Substitutions in a nanobody directed at a bacterial DUF2442 domain-containing protein

The target is a bacterial DUF2442 domain-containing protein, represented by this sequence: MPGIVTLAAEVTNVSMHCFWLLLGDEELAVPFAAFPWFKSATIEQLSNVERPSENHLYWPQLDMDLSIESIRKPENFPLISRAVDG

The starting binder is a nanobody, numbered sequentially along its chain: QVQLQESGGGLVQPGGSLRLSCAASGFTFSNYVMYWVRQAPEKGLEWVSTINGEGDITYYKDSVKGRFTVSRDNAKNTLYLQMNSLKPEDAAQYYCAKGRFNYDDDPYDIDYLYYRGQGTQVTVSS

Backbone model:
């Protein structure tokens, strides 16, 4: 709903490999390979996203709290697990 | 409601050991990075250790490396800090903490830790 809420976030597309977020006028792909917690989520869980601040997203049904920057550049976030996928 | 409760502090002699525990509730513990921080009476809050949600990545303040070990048991919603070879400068109130964000670009940055418990006192004396 433009004009009332300035911190908009919504899921716009889901495929086998990723889902897409619309964050105001930016579209951002969230690949399941880098964020595997979402791959088995239901459409209801995935689409129920909140944006409590400009750099922060929250999925209440998953209790998943991520910075938007960690999605844009996961390689810069040293606490994301880097276990070798056999 | 996020709740964190630290325990296991006490009085030890230099070179002694303590194991701190932090019981967590009100959030999905395994999804979140957890921190140990401490505060001595004349000092600000000091970062000690960080552990990711899976428990496979850990970071330590340089002065505690090799002496302290952070771990977590996600089935019990409990965070631990094993402290060995304790020194007088380790004496402090120890807190476990949950940040606002699930991941951060700097595991050492504690300016955004909104949730912490009441703390547990560690005293080191001869």
């Amino acid at each position: 709903m433009p004009g009332i809420v300035t911190l908009a976030a919504e899921v716009t597309n889901v495929s086998m490999h990723c889902f897409w977020l619309l964050l105001g006028d930016e579209e951002l792909a969230v690949p399941f390979a880098a964020f595997p917690w979402f791959k088995s989520a239901t459409i209801e869980q995935l689409s129920n996203v909140e944006r409590p601040s400009e750099n922060h997203l929250y999925w209440p049904q998953l209790d998943m709290d991520l910075s938007i920057e960690s999605i844009r550049k996961p390689e810069n976030f040293p606490l994301i697990s880097r276990a070798v996928d056999g | 409601q996020v709740q964190l409760q630290e325990s296991g502090g006490g009085l030890v002699q230099p070179g002694g050991s303590l194991r701190l525990s932090c019981a967590a509730s009100g959030f999905t513990f395994s999804n979140y990075v957890m921190y140990w921080v401490r505060q001595a009476p004349e000092k600000g809050l000091e970062w000690v250790s960080t552990i990711n949600g899976e428990g496979d990545i850990t970071y330590y303040k340089d002065s505690v490396k090799g002496r302290f070990t952070v771990s977590r048991d996600n089935a019990k919603n409990t965070l631990y800090l094993q402290m060995n070879s304790l020194k007088p400068e380790d004496a402090a109130q120890y807190y476990c903490a949950k940040g606002r964000f699930n991941y951060d670009d700097d595991p050492y940055d504690i300016d955004y830790l909104y949730y912490r418990g009441q703390g547990t006192q560690v005293t080191v004396s001869s």

All structures and binding effects described here come from computation and remain to be confirmed by experiment.

The first mutant carries F27N, D104V and D105M. In the starting binder, F27 grazes target D63, D104 skirts target F77, P78 and L79, and D105 rests against F77. The combination is predicted to be severely damaging. No reliable binding mode emerges, so the contacts cannot show which substitution is responsible.

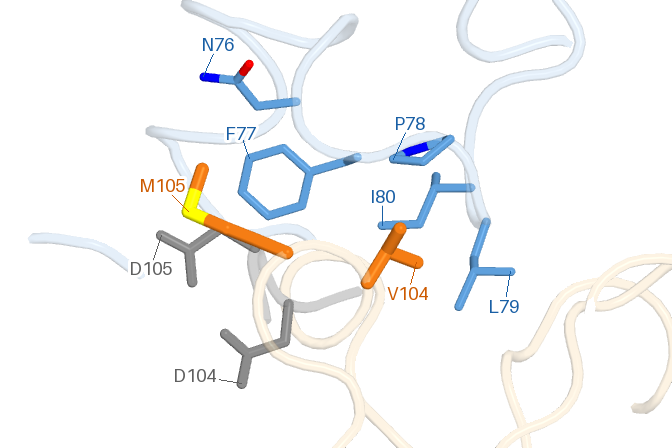
D104V and D105M beside target N76 to I80, with old side chains in gray, new ones in orange and target residues in blue. Each close-up shows one of several predicted models, with close polar atoms joined by dashes; some don't hold up in repeat predictions, and the text doesn't count them.

T28E and R100S replace a threonine that hydrogen-bonds to target D63 and an arginine at the edge of target D65. Predicted binding is greatly impaired, and the mutant cannot be placed with certainty. Both substitutions make the binder more negative, which may be unwelcome beside these aspartates.

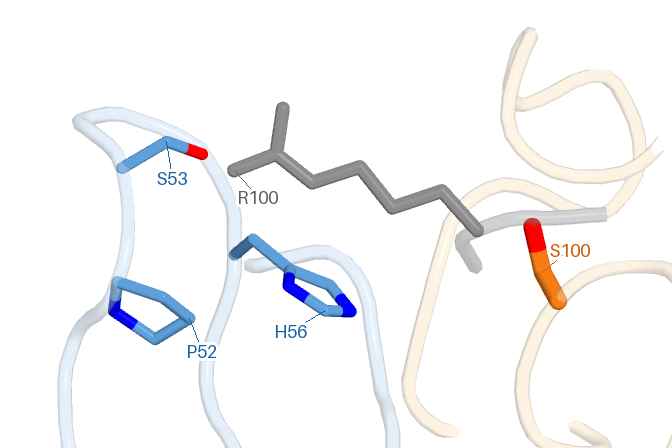
R100S overlaid on the earlier pose, with target P52, S53 and H56.

Y32W and P107L alter the binder's Y32, which hydrogen-bonds to target D63, and P107, which lies against target P78 and L79. The modelled interface deteriorates sharply, leaving no dependable pose. Tryptophan may be too bulky beside D63, although losing the proline could also loosen CDR3.

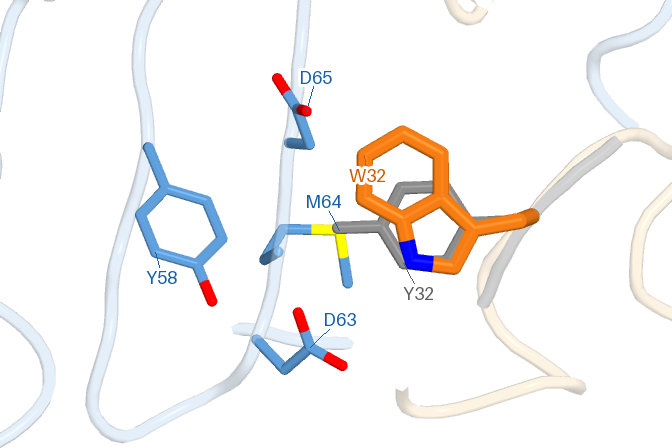
Y32W overlaid on the earlier pose, with target Y58, D63, M64 and D65.

The next mutant pairs F101Y with I110E. Binder F101 sits against target H56 and S67, whereas I110 has no lasting contact. The pair is predicted to impair binding, and its placement is uncertain. The added hydroxyl may be hard to accommodate, or the new charge may disturb the loop.

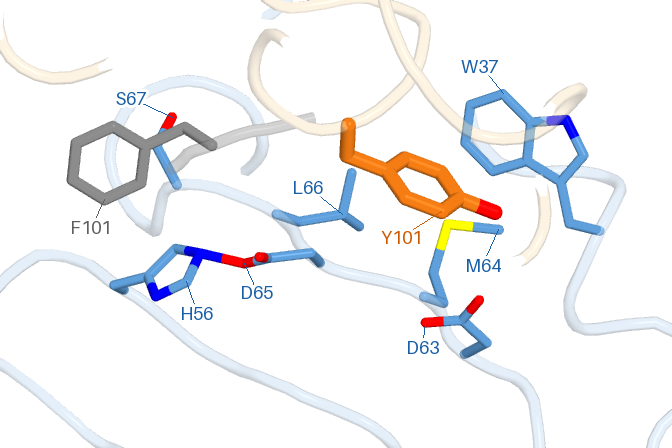
F101Y overlaid on the earlier pose, with target W37, H56 and D63 to S67.

F101L changes the same ring, together with D56E at a binder residue hydrogen-bonded to target S81. A large loss of binding is predicted. Without a trustworthy pose the cause is speculative, but leucine lacks the flat aromatic face that phenylalanine offers target H56.

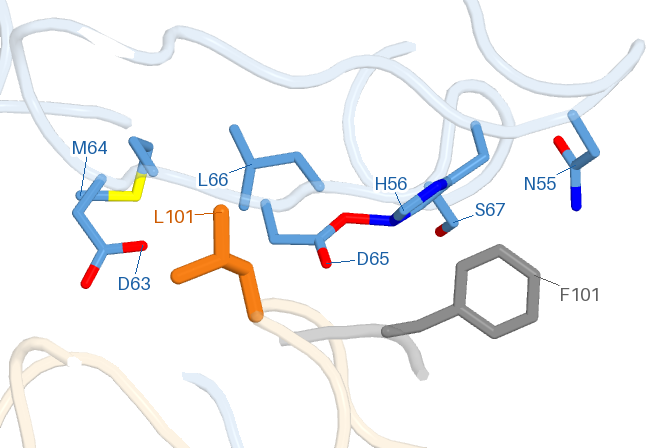
F101L overlaid on the earlier pose, with target N55, H56 and D63 to S67.

Y32F, Y103L and D105G come next. Binder Y32 and D105 meet target D63 and F77, respectively, while Y103 lies among target W37, L66, L79 and I80. The set is predicted to be highly damaging and yields no settled pose. Removing the hydroxyl near D63 and shrinking a side chain in a hydrophobic patch could both contribute.

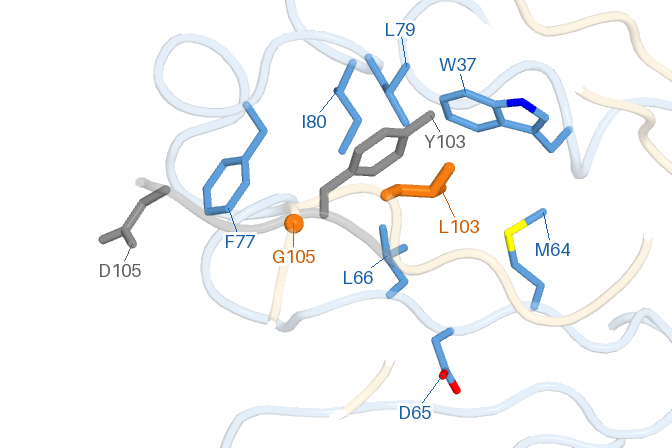
Y103L and D105G near target W37, L66, F77, L79 and I80.

D105V and P107L put branched hydrophobic side chains where the binder meets target F77, P78 and L79. The modelled interface deteriorates, and the new contacts cannot be defined. Added hydrophobicity alone seems insufficient along this nonpolar loop.

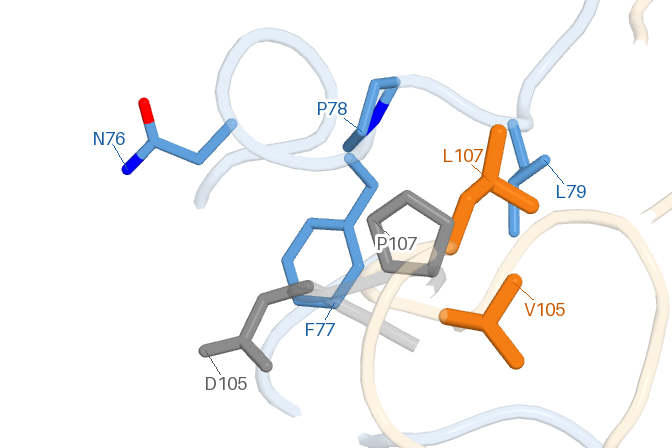
D105V and P107L overlaid on the earlier pose, with target N76 to L79.

Y32N and N52D affect binder residues that hydrogen-bond to target D63 and the backbone of target L79, respectively. They are predicted to be damaging, with no clear binding mode. Asparagine may be too short to reach D63, and aspartate cannot donate a hydrogen bond as N52 can.

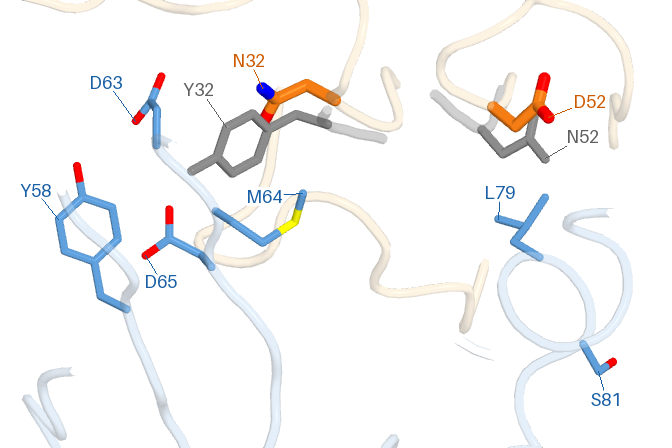
Y32N and N52D with target Y58, D63 to D65, L79 and S81.

In the mutant with T28K and D56T, the residues replaced are hydrogen-bond partners of target D63 and S81. Binding is predicted to be strongly impaired, and no convincing pose is found. Lysine complements D63 in charge, but perhaps cannot reproduce the close fit of threonine.

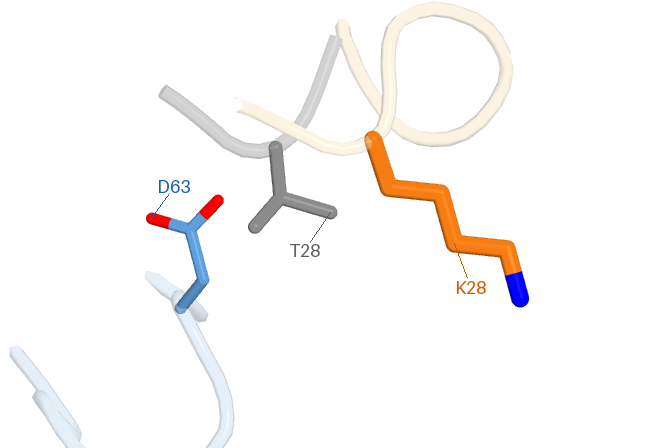
T28K beside target D63.

Y32K, E54F and D104G span all three binding loops. Binder Y32 hydrogen-bonds to target D63, E54 only brushes target W37 and S81, and D104 skirts target F77 to L79. The combination is predicted to be advantageous and replaces the starting design as the current lead.

The pose shifts, with K32 forming a salt bridge to target D63 and a hydrogen bond to its backbone. F54 settles against target P36, W37 and R82, while G104 stays peripheral. Binder D56 trades its bond to target S81 for a salt bridge with R82, and N102 gains contact with target I80. Target L79 loses its hydrogen bond to binder N52 and its contact with I57. Charge pairing and new aromatic packing plausibly explain the gain, though no substitution is tested alone.

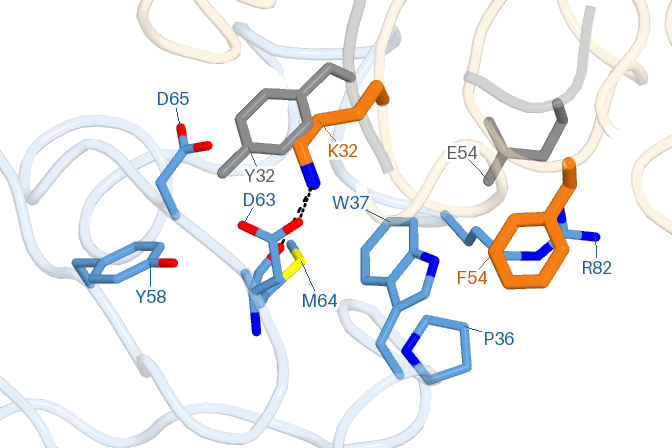
Y32K and E54F with target P36, W37, D63 to D65 and R82.

G53P and D105Y are made on this background, where binder G53 scarcely reaches target L79 and D105 rests on target F77. The modelled interface improves, and both are carried forward. P53 now meets target W37 and Y105 keeps the F77 contact, although binder P107 parts from L79. Proline may both stiffen CDR2 and add nonpolar surface, but its share cannot be separated from the tyrosine's.

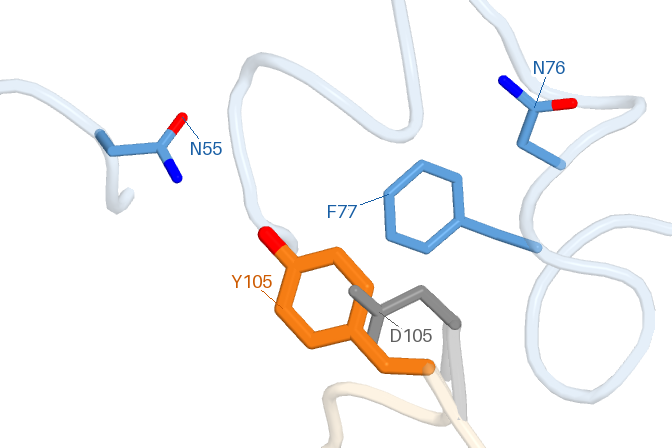
D105Y with target N55, N76 and F77.

K32H and V33L replace the lysine paired with target D63 and the valine against target L79. The prediction is a severe impairment of binding, without a reliable pose. Histidine, shorter and mostly neutral, probably cannot sustain the salt bridge, and leucine may crowd L79.

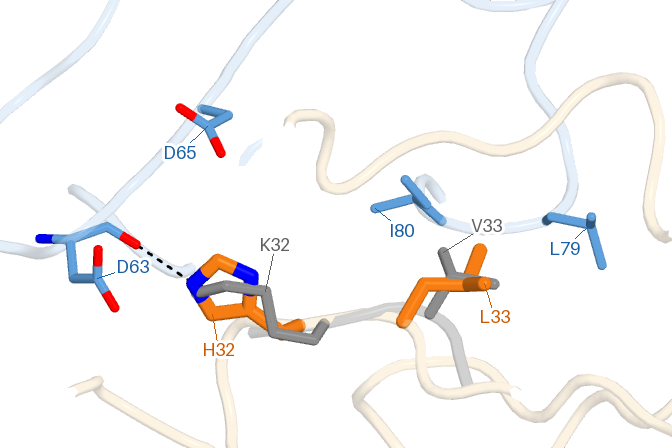
K32H and V33L with target D63, D65, L79 and I80.

The following mutant has F27S and N102Y. Binder F27 lightly touches target D63, while N102 contacts target I80 and bonds through its backbone to target D65. The modelled interface deteriorates markedly. S27 has no persistent contact, Y102 merely grazes target S67, and binder T28 loses its hold on D63. This suggests that F27 may help position its neighbour, though the bulky tyrosine could also displace the binder.

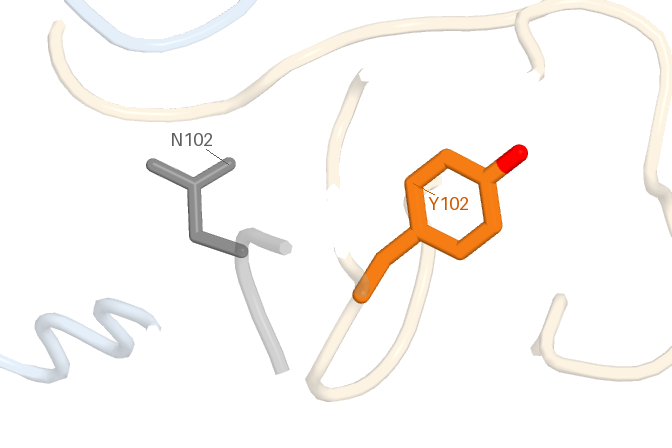
N102Y with the old binder overlaid on the new pose and no target residue near enough to draw.

T28K returns alongside F54L, changing the threonine bonded to target D63 and the ring against target P36, W37 and R82. Together they are predicted to be very damaging, and the binder's position is unresolved. Lysine may again fit poorly, and leucine may cover W37 less well than phenylalanine.

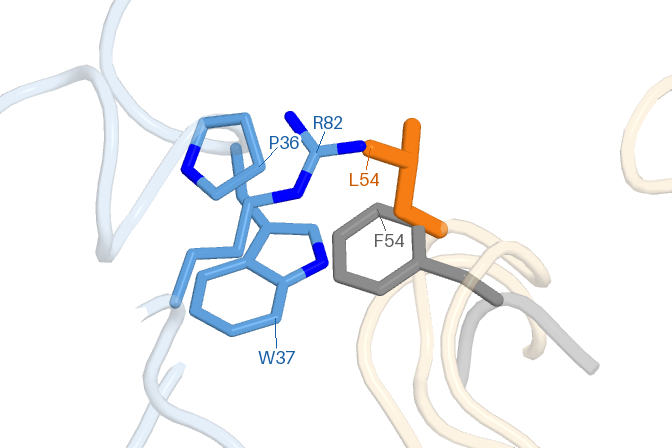
F54L with target P36, W37 and R82.

N31A and I57N follow. Binder N31 lies against target W37 and M64 and hydrogen-bonds to the backbone of L62 and D63, while I57 touches target P78. Predicted binding is heavily impaired. A31 keeps only glancing contacts. New interactions appear, including a hydrogen bond from N57 to the P78 backbone and a salt bridge from binder K32 to target D65, but apparently cannot make up for what is lost.

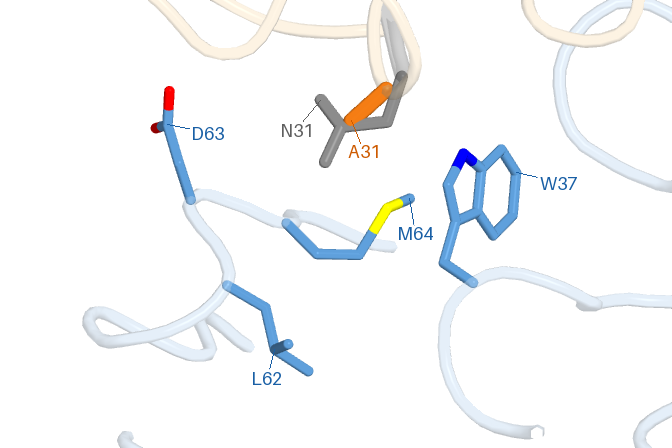
N31A with target W37, L62, D63 and M64.

N102P changes the binder residue engaging target D65 and I80, while Y105D restores the original aspartate in place of the tyrosine against target F77. This pair is predicted to improve binding, and the mutant becomes the current lead. P102 has no stable contact and D105 only brushes target N76, but binder F101 gains packing against target L66 and S67, as does Y103 against I80. The benefit therefore seems indirect, perhaps from a CDR3 shape that presents these rings better.

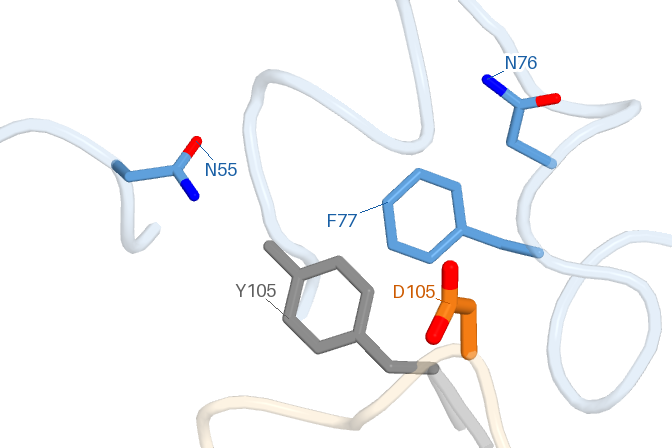
Y105D with target N55, N76 and F77.

N31I and V33I alter CDR1, where N31 now contacts target W37 and M64 and hydrogen-bonds to the L62 backbone, and V33 meets target L79. The modelled interface deteriorates. Both isoleucines preserve the packing, and binder K32 gains a salt bridge to target D65, but the bond to L62 disappears, which may account for the decline.

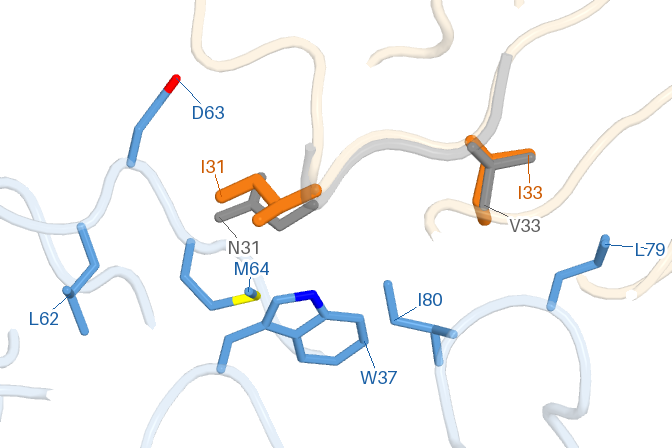
N31I and V33I with target W37, L62 to M64, L79 and I80.

N31I is then combined with F101K, replacing the same asparagine and a ring that spans target N55, H56 and D65 to S67. This mutant is predicted to be severely damaging. I31 again keeps W37 and M64, but K101 finds no steady partner, although binder P102 now reaches H56. The larger decline than in the previous mutant suggests that the ring matters.

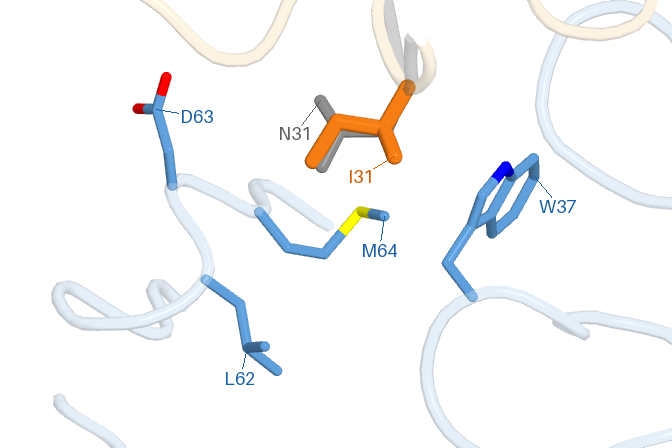
N31I with target W37, L62, D63 and M64.

N31R and Y35F replace that asparagine, beside target W37, L62 and M64, and a tyrosine at the margin of target L79. They are predicted to impair binding greatly. R31 retains the L62 hydrogen bond and the M64 contact but loses W37, while F35 makes no sustained contact. The hydrogen bond alone thus seems insufficient, though the missing hydroxyl at binder position 35 may also count.

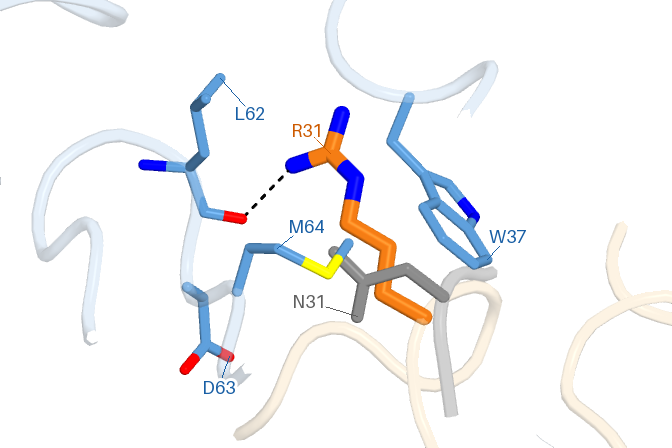
N31R with target W37, L62, D63 and M64.

The best design overall carries Y32K, G53P, E54F, N102P and D104G. It is predicted to bind far better than the starting nanobody, with moderate confidence in the modelled interface.

Its sequence is: QVQLQESGGGLVQPGGSLRLSCAASGFTFSNKVMYWVRQAPEKGLEWVSTINPFGDITYYKDSVKGRFTVSRDNAKNTLYLQMNSLKPEDAAQYYCAKGRFPYGDDPYDIDYLYYRGQGTQVTVSS

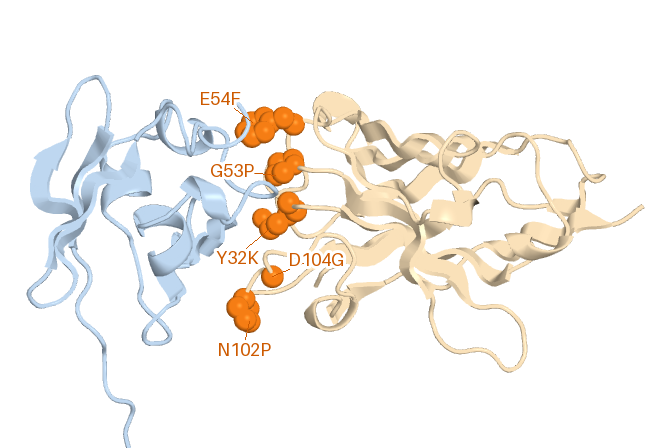
The final complex, with the target in pale blue, the binder in pale orange and side chains that differ from the start as orange spheres.

Against this target, the predictions favor a polar CDR1 around target L62 and D63: a small threonine at binder position 28, an asparagine at 31 that combines packing with a hydrogen bond to the target backbone, and a positive lysine at 32. In CDR2 they favor proline at 53 and an aromatic ring at 54 against target W37, with aspartate at 56 opposite target R82. Binder V33, T50, N52 and Y59 surround target L79. In CDR3, aromatic F101 covers target N55, H56 and D65 to S67, and Y103 meets target D65 and I80, possibly helped by proline at 102 and glycine at 104.

The predictions disfavor long charged side chains at binder position 28, replacement of N31 or F27, enlargement of V33, and loss of the rings at 54, 101 and 103. Because every mutant combines substitutions, each of these preferences remains an inference.